A proline at the start of a short helix, directly after another proline, is the most distinctive residue of this site on a DUF397 domain-containing protein from Streptomyces. Strands and an arginine-rich loop complete the surface, which a 69-residue helical minibinder addresses mainly through its first helix. All structures and effects on binding reported here come from computation, not experiment.

Target sequence: MTDPSSSTPDRPLPTSAEDALEIARMTYSPVWPDGTPAPLKVLEFDIGYLVYPKLPPHPRTTSTGERRRPRNPGGTCVVVSKDTGEVSSVSLRPPSDAIALYRKFYRPDTL

Starting binder: SKEELAEDLMYWYMVEVEYNAKTKEEGIEYLVKAIKDLAKFEGLSIEEAIKIMGDDIKDFLEFIEENLQ

Co-folded model of the target and the binder:
Amino acid sequence: MTDPSSSTPDRPLPTSAEDALEIARMTYSPVWPDGTPAPLKVLEFDIGYLVYPKLPPHPRTTSTGERRRPRNPGGTCVVVSKDTGEVSSVSLRPPSDAIALYRKFYRPDTL
Amino acid sequence: SKEELAEDLMYWYMVEVEYNAKTKEEGIEYLVKAIKDLAKFEGLSIEEAIKIMGDDIKDFLEFIEENLQ
Repeated sequence: MTDPSSSTPDRPLPTSAEDALEIARMTYSPVWPDGTPAPLKVLEFDIGYLVYPKLPPHPRTTSTGERRRPRNPGGTCVVVSKDTGEVSSVSLRPPSDAIALYRKFYRPDTL
Repeated sequence: SKEELAEDLMYWYMVEVEYNAKTKEEGIEYLVKAIKDLAKFEGLSIEEAIKIMGDDIKDFLEFIEENLQ
């Protein structure tokens, strides 16, 4: 019934970007506007891993040659904590801003 | 890769310019943030980050000139 030789933590801690992706994918499955799964990208920082969706293709000009205005893709990104393995969500934004929000709301001890 | 992150940062900060910048000075501040973010996340000097972003910096400056005061 139980595994008596196991002494693993209750929540796995990431030791690499690949670990963080595996952990994040348990609860975080963003899609592109066409409904296909968005590939995930990872940025490591001192206390965690920021996991966010690869931006969908965004051509600079329309088919008629007009310059396409940049648009906020919306949605969320997540941080996987190096300390606890917890997955925390913040709104999708530039990575340094997302990390700042993560610290403010989830890790005020790191400010 | 560094080049992929650079492309993402440039797009994210162009979105910030589009939505939040009112002046050319504010636009330039977002461009500077993009460069600093690449350097920070990839462990690069500012000079190295500028080199990687290359012509994307010129494109960003043109976007600022076309859309801001």

Substitutions are always in the binder. Each variant is compared with the baseline, the best design up to that point, which is initially the starting binder.

## Variant 1: V15D and D37E

As a variant of the baseline, V15D with D37E is a weaker predicted binder. The binder's Val15 rests against target Pro70, Arg71 and Asn72, and aspartate trades this packing for a salt bridge to Arg69. Glu37 preserves the hydrogen bond to target Ser96 and adds contact there. The lost nonpolar fit at position 15 is a plausible cause, though the substitutions are not tested separately. Neither is kept.

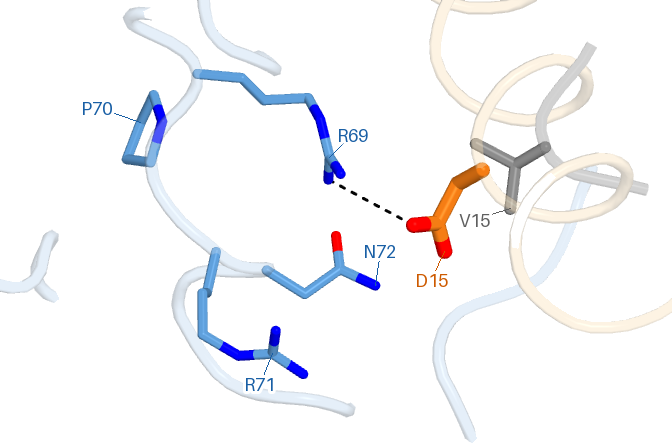
V15D beside target Arg69, Pro70, Arg71 and Asn72, with the old side chain gray, the new one orange and target residues blue. Each close-up shows one of several predicted models, with close polar atoms joined by dashes; some don't hold up in repeat predictions, and the text doesn't count them.

## Variant 2: Y11Q and E16G

What Y11Q and E16G produce is weaker predicted binding. The binder's Tyr11 spans target Leu55, His58 and Pro70 and hydrogen-bonds to the Arg71 backbone, whereas glutamine reaches only Leu55. Glycine at 16 gives up contact with target Pro94 and is also a poor helix former. Either change could loosen the first helix, and the baseline stands.

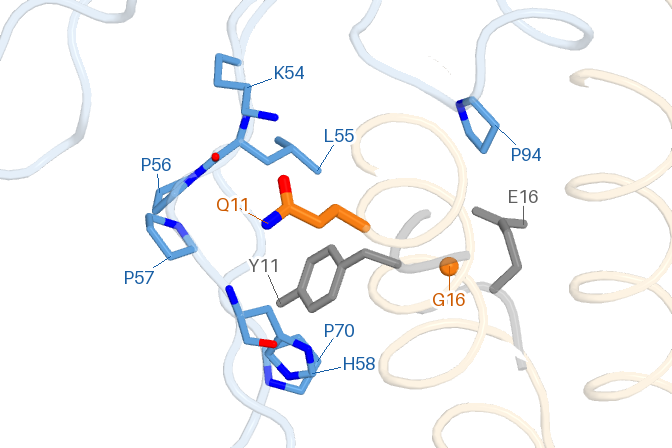
Y11Q and E16G with target residues including Leu55, His58, Pro70 and Pro94.

## Variant 3: Y13L and F41E

Our model estimates that Y13L with F41E diminishes binding. Leucine at 13 loses the tyrosine's contact with target Pro94 and its hydrogen bond to Ser96. In the binder's second helix, Phe41 covers target Leu43, Pro95, Ser96 and Ile99, but glutamate retains only Leu43. A charge probably suits this largely nonpolar patch poorly, and the binder's Leu9 and Trp12 also lose touch with Pro95. The pair is discarded.

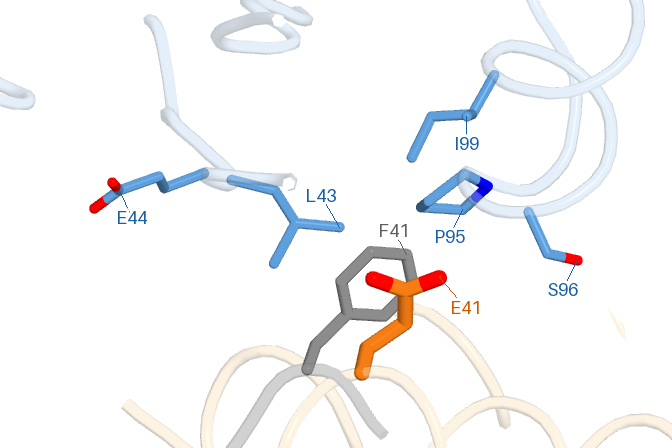
F41E beside target Leu43, Glu44, Pro95, Ser96 and Ile99.

## Variant 4: E16I and E18M

The variant carrying E16I and E18M is expected to bind more weakly than the baseline. Isoleucine maintains the contact with target Pro94. Methionine still lies against target Arg69 and Pro70 but cannot form the glutamate's salt bridge to Arg69. The binder's Asp8 also loses its bridge to target Lys41, so reduced charge pairing may contribute. Neither substitution is retained.

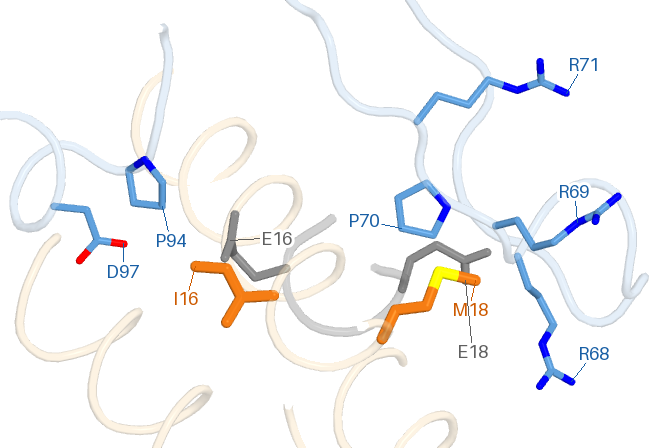
E18M and E16I with target residues including Arg69, Pro70 and Pro94.

## Variant 5: L9I and E66V

L9I and E66V leave predicted binding essentially unaltered. Isoleucine only grazes target Pro95, against which the leucine sits, and valine in the binder's fourth helix gives up a salt bridge to target Arg67. The binder's Glu18 now pairs with that arginine, which may compensate. With no gain, the baseline stays.

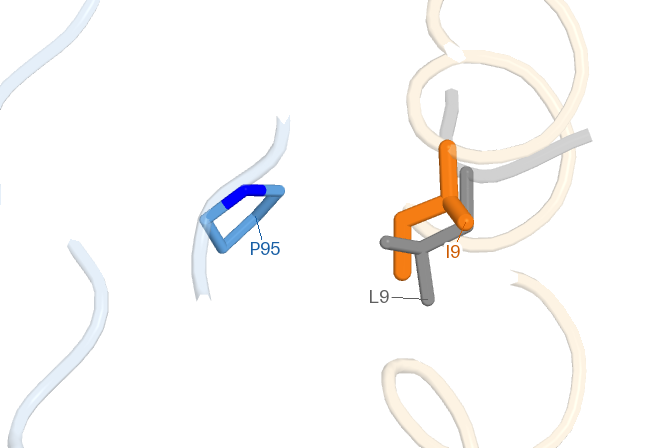
L9I beside target Pro95.

## Variant 6: L9H and D56E

Our model estimates that L9H with D56E greatly diminishes binding. It cannot place this binder on the target with confidence, so no new contacts can be described. In the baseline, Leu9 meets target Pro95, while the binder's Asp56 only brushes target Arg60. Since isoleucine is tolerated at 9, a polar ring there is the likelier problem, although this remains an inference. Both are dropped.

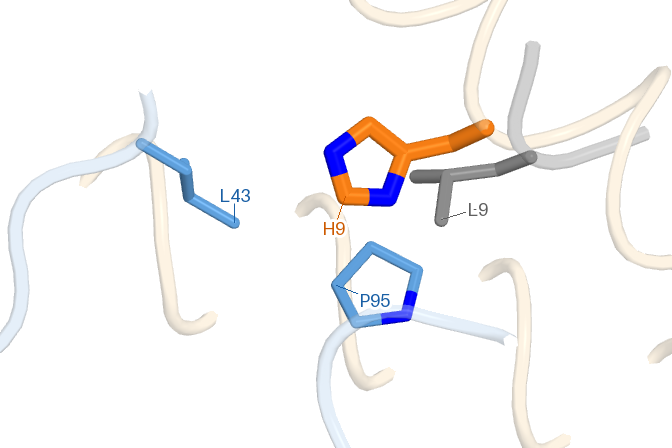
L9H beside target Leu43 and Pro95.

## Variant 7: D8S and E18Q

With D8S and E18Q, the design is a weaker predicted binder. Its Asp8 forms a salt bridge with target Lys41 and a hydrogen bond with Tyr52, and serine keeps neither. Glutamine at 18 stays against target Arg69, but without the salt bridge or the Pro70 contact. Removing two acids that face basic residues plausibly explains the decline, and the baseline is unchanged.

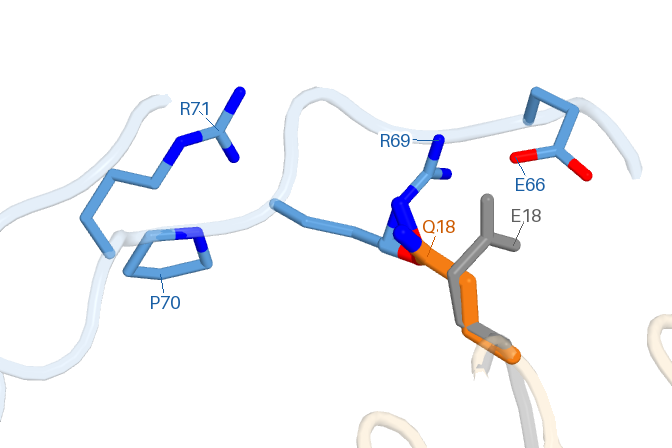
E18Q beside target Glu66, Arg69, Pro70 and Arg71.

## Variant 8: L5Y and M14L

L5Y and M14L together yield weaker computed binding. The larger tyrosine at 5 leaves target Leu43 for Pro95, and the binder's Asp8 loses its bridge to target Lys41. Leucine at 14 meets target Pro70 much as methionine does. The visible disturbance thus lies near position 5, suggesting that leucine fits better there. This pair is not adopted.

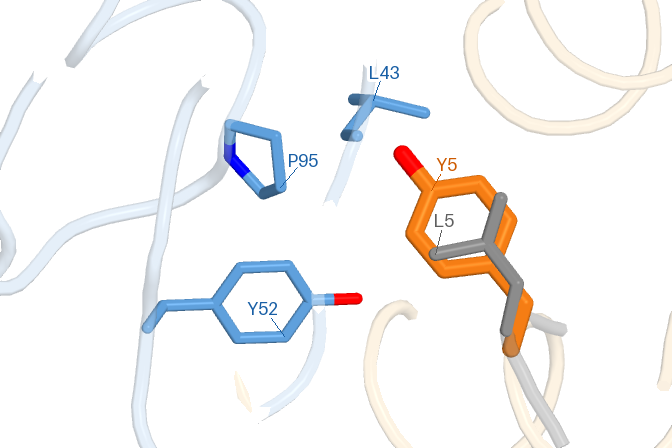
L5Y beside target Leu43, Tyr52 and Pro95.

## Variant 9: V15L and Y19R

Our model estimates that V15L with Y19R reduces binding. Leucine at 15 retains the valine's contacts with target Pro70, Arg71 and Asn72. At 19, the tyrosine ring lies along target Arg71 and Asn72, whereas arginine scarcely reaches Asn72. Replacing that ring with a positive charge beside a basic loop may be the cost. The baseline remains.

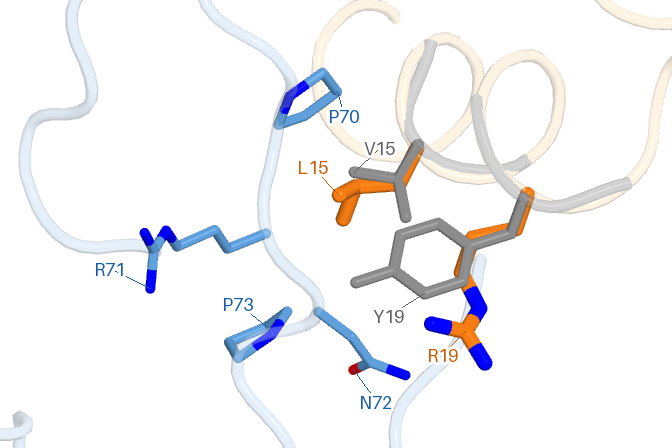
V15L and Y19R beside target Pro70, Arg71, Asn72 and Pro73.

## Variant 10: E4Q and D37T

As a variant of the baseline, E4Q with D37T is a much weaker predicted binder. Position 4 is only marginally in contact with target Lys41 before and after, and Thr37 still hydrogen-bonds to target Ser96. The binder's Phe41 loses target Pro95, but the contacts do not explain so large a decline. Both substitutions are set aside.

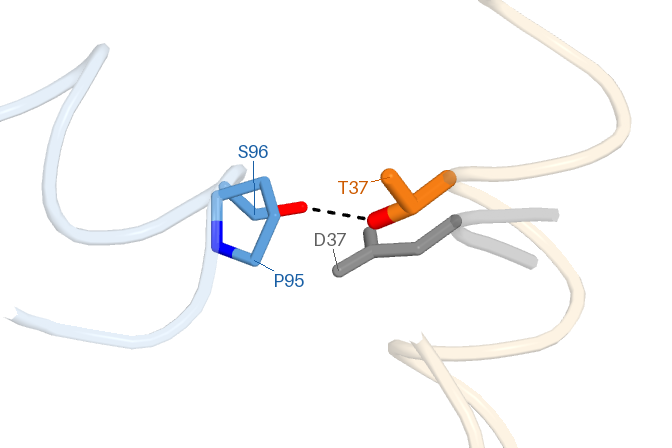
D37T beside target Pro95 and Ser96.

## Variant 11: E18K and Y19W

What E18K and Y19W produce is weaker modelled binding. Lysine at 18 loses the salt bridge to target Arg69 and hardly meets Pro70. Tryptophan at 19, though aromatic, fails to reproduce the tyrosine's fit along target Arg71 and Asn72. Both positions largely disengage from the loop, which probably accounts for the result, and neither change is kept.

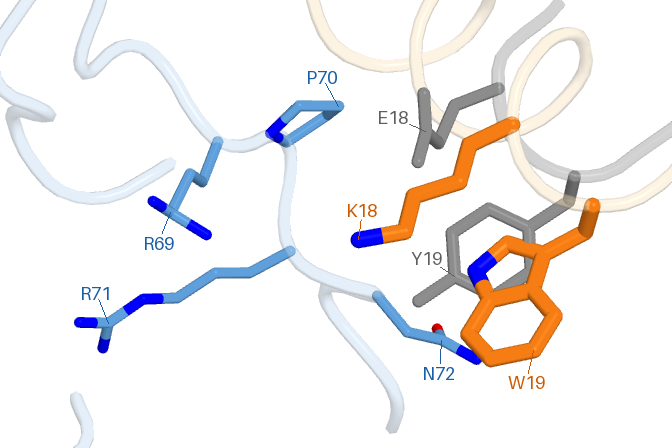
E18K and Y19W beside target Arg69, Pro70, Arg71 and Asn72.

## Variant 12: M14L and E18R

Our model estimates that M14L with E18R boosts binding. Leu14 keeps the contact with target Pro70. Arg18 brings a like charge close to target Arg69, yet unlike lysine it stays against Arg69 and Pro70, and it hydrogen-bonds to the Pro70 backbone. Further along the helix, the binder's Glu7 pairs with target Lys54, and Asp8 shifts from Lys41 toward Lys54 and Leu55. These gains may outweigh the repulsion, although neither substitution can take sole credit. This variant becomes the baseline.

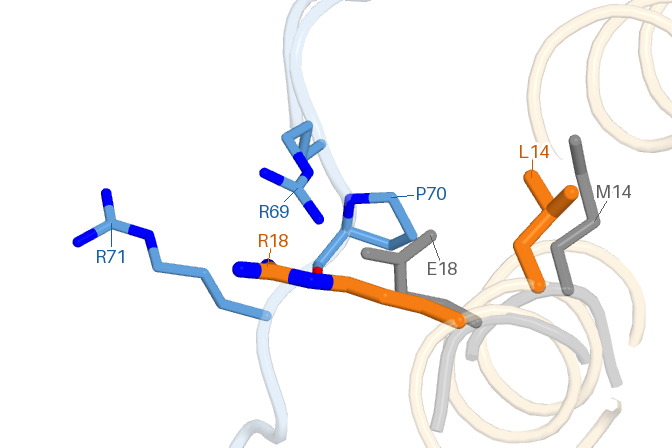
E18R and M14L beside target Arg69, Pro70 and Arg71.

## Variant 13: E16N and F41H

Relative to the new baseline, E16N with F41H is a far weaker predicted binder. The shorter asparagine nearly loses target Pro94. Histidine at 41 still meets target Leu43 and Pro95 but no longer reaches Ile99. As with glutamate earlier, a more polar residue appears to cover this patch less well than phenylalanine. The pair is rejected.

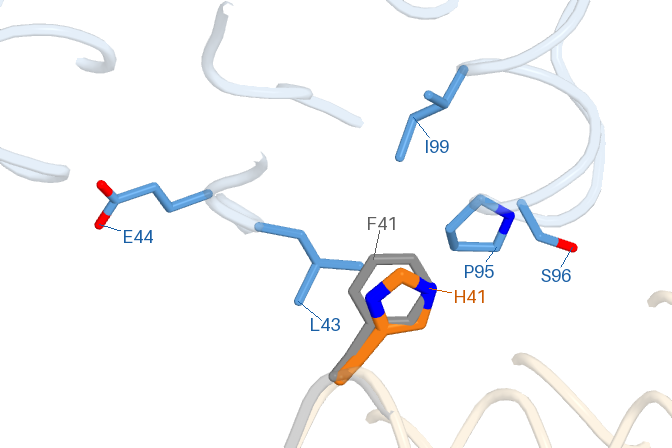
F41H beside target Leu43, Glu44, Pro95, Ser96 and Ile99.

## Variant 14: R18E and K33R

R18E and K33R produce tighter predicted binding. The restored Glu18 replaces repulsion with salt bridges to target Arg69 and Arg71, and the binder's Tyr19 returns to Arg71 and Asn72. In the second helix, Arg33 forms a salt bridge with target Asp97, which the baseline's lysine only skims. Better charge matching at both positions is a reasonable explanation. Both substitutions are carried forward alongside Leu14.

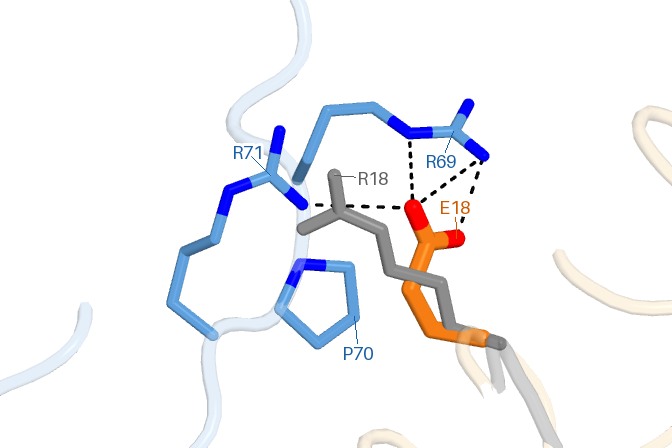
R18E beside target Arg69, Pro70 and Arg71.

## Variant 15: W12N and F63D

Our model estimates that W12N with F63D sharply diminishes binding. The binder's Trp12 occupies a pocket lined by target Tyr52, Leu55, Leu92, Arg93, Pro94 and Pro95, of which asparagine reaches only Pro94. Aspartate at 63 gains a salt bridge to target Arg67 but abandons Pro70, as does the binder's Leu14. The new ion pair seems a poor exchange for so much nonpolar contact, and the baseline holds.

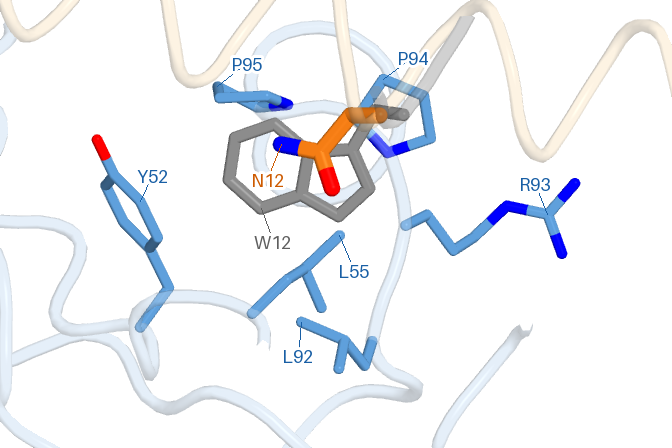
W12N among target Tyr52, Leu55, Leu92, Arg93, Pro94 and Pro95.

## Variant 16: W12F and K40F

As a variant of the baseline, W12F with K40F is a much stronger predicted binder. Phenylalanine at 12 meets the same pocket residues as tryptophan, and the binder's Asp8 gains hydrogen bonds to target Tyr52 and the Leu55 backbone. The smaller ring may let the helix settle more closely. Phe40 makes no consistent target contact, where lysine only grazes Ser96, but an indirect contribution cannot be excluded. Both are kept.

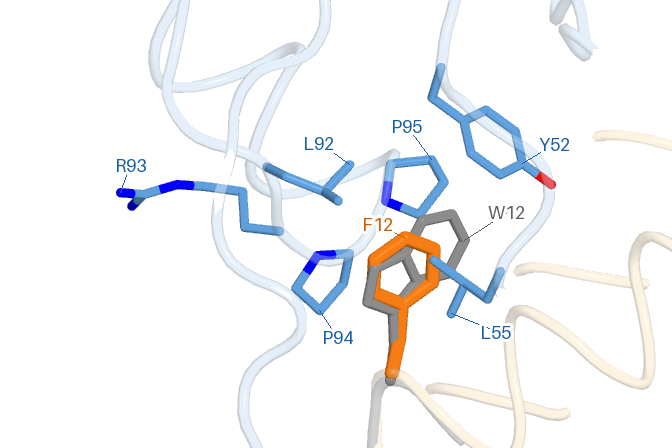
W12F among target Tyr52, Leu55, Leu92, Arg93, Pro94 and Pro95.

## The final design and what the target wants

Variant 16 is the best design overall. It differs from the start by W12F, M14L, K33R and K40F, has a confidently modelled interface, and is predicted to bind far more strongly.

Final binder: SKEELAEDLMYFYLVEVEYNAKTKEEGIEYLVRAIKDLAFFEGLSIEEAIKIMGDDIKDFLEFIEENLQ

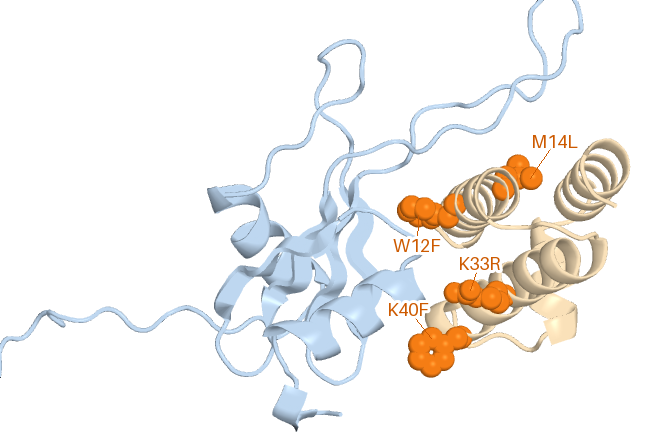
The final complex, with the target pale blue, the binder pale orange and side chains that differ from the start as orange spheres.

Because substitutions are tested in pairs, preferences at single positions are inferences. The predictions favor a nonpolar core, with an aromatic residue at binder position 12, phenylalanine in the best design, filling the pocket between target Tyr52, Leu55 and Pro95. Around it, they favor Phe41 over target Leu43, Pro95 and Ile99, leucine at 5, and leucine or isoleucine at 9. The target's Pro70 loop is best covered by the binder's Tyr11, Leu14, Val15, Tyr19 and Phe63, while Tyr13 and Glu16 hold target Pro94.

At the margins, the predictions favor complementary charge and hydrogen bonding: binder Asp8 by target Tyr52 and Lys54, Glu18 between Arg69 and Arg71, Arg33 opposite Asp97, and Asp37 at Ser96. Arginine is workable at 18, but the best design uses glutamate. The changes to avoid are polar or charged replacements at binder positions 9, 12 and 41, removal of the tyrosines, and salt bridges gained at the expense of nonpolar packing.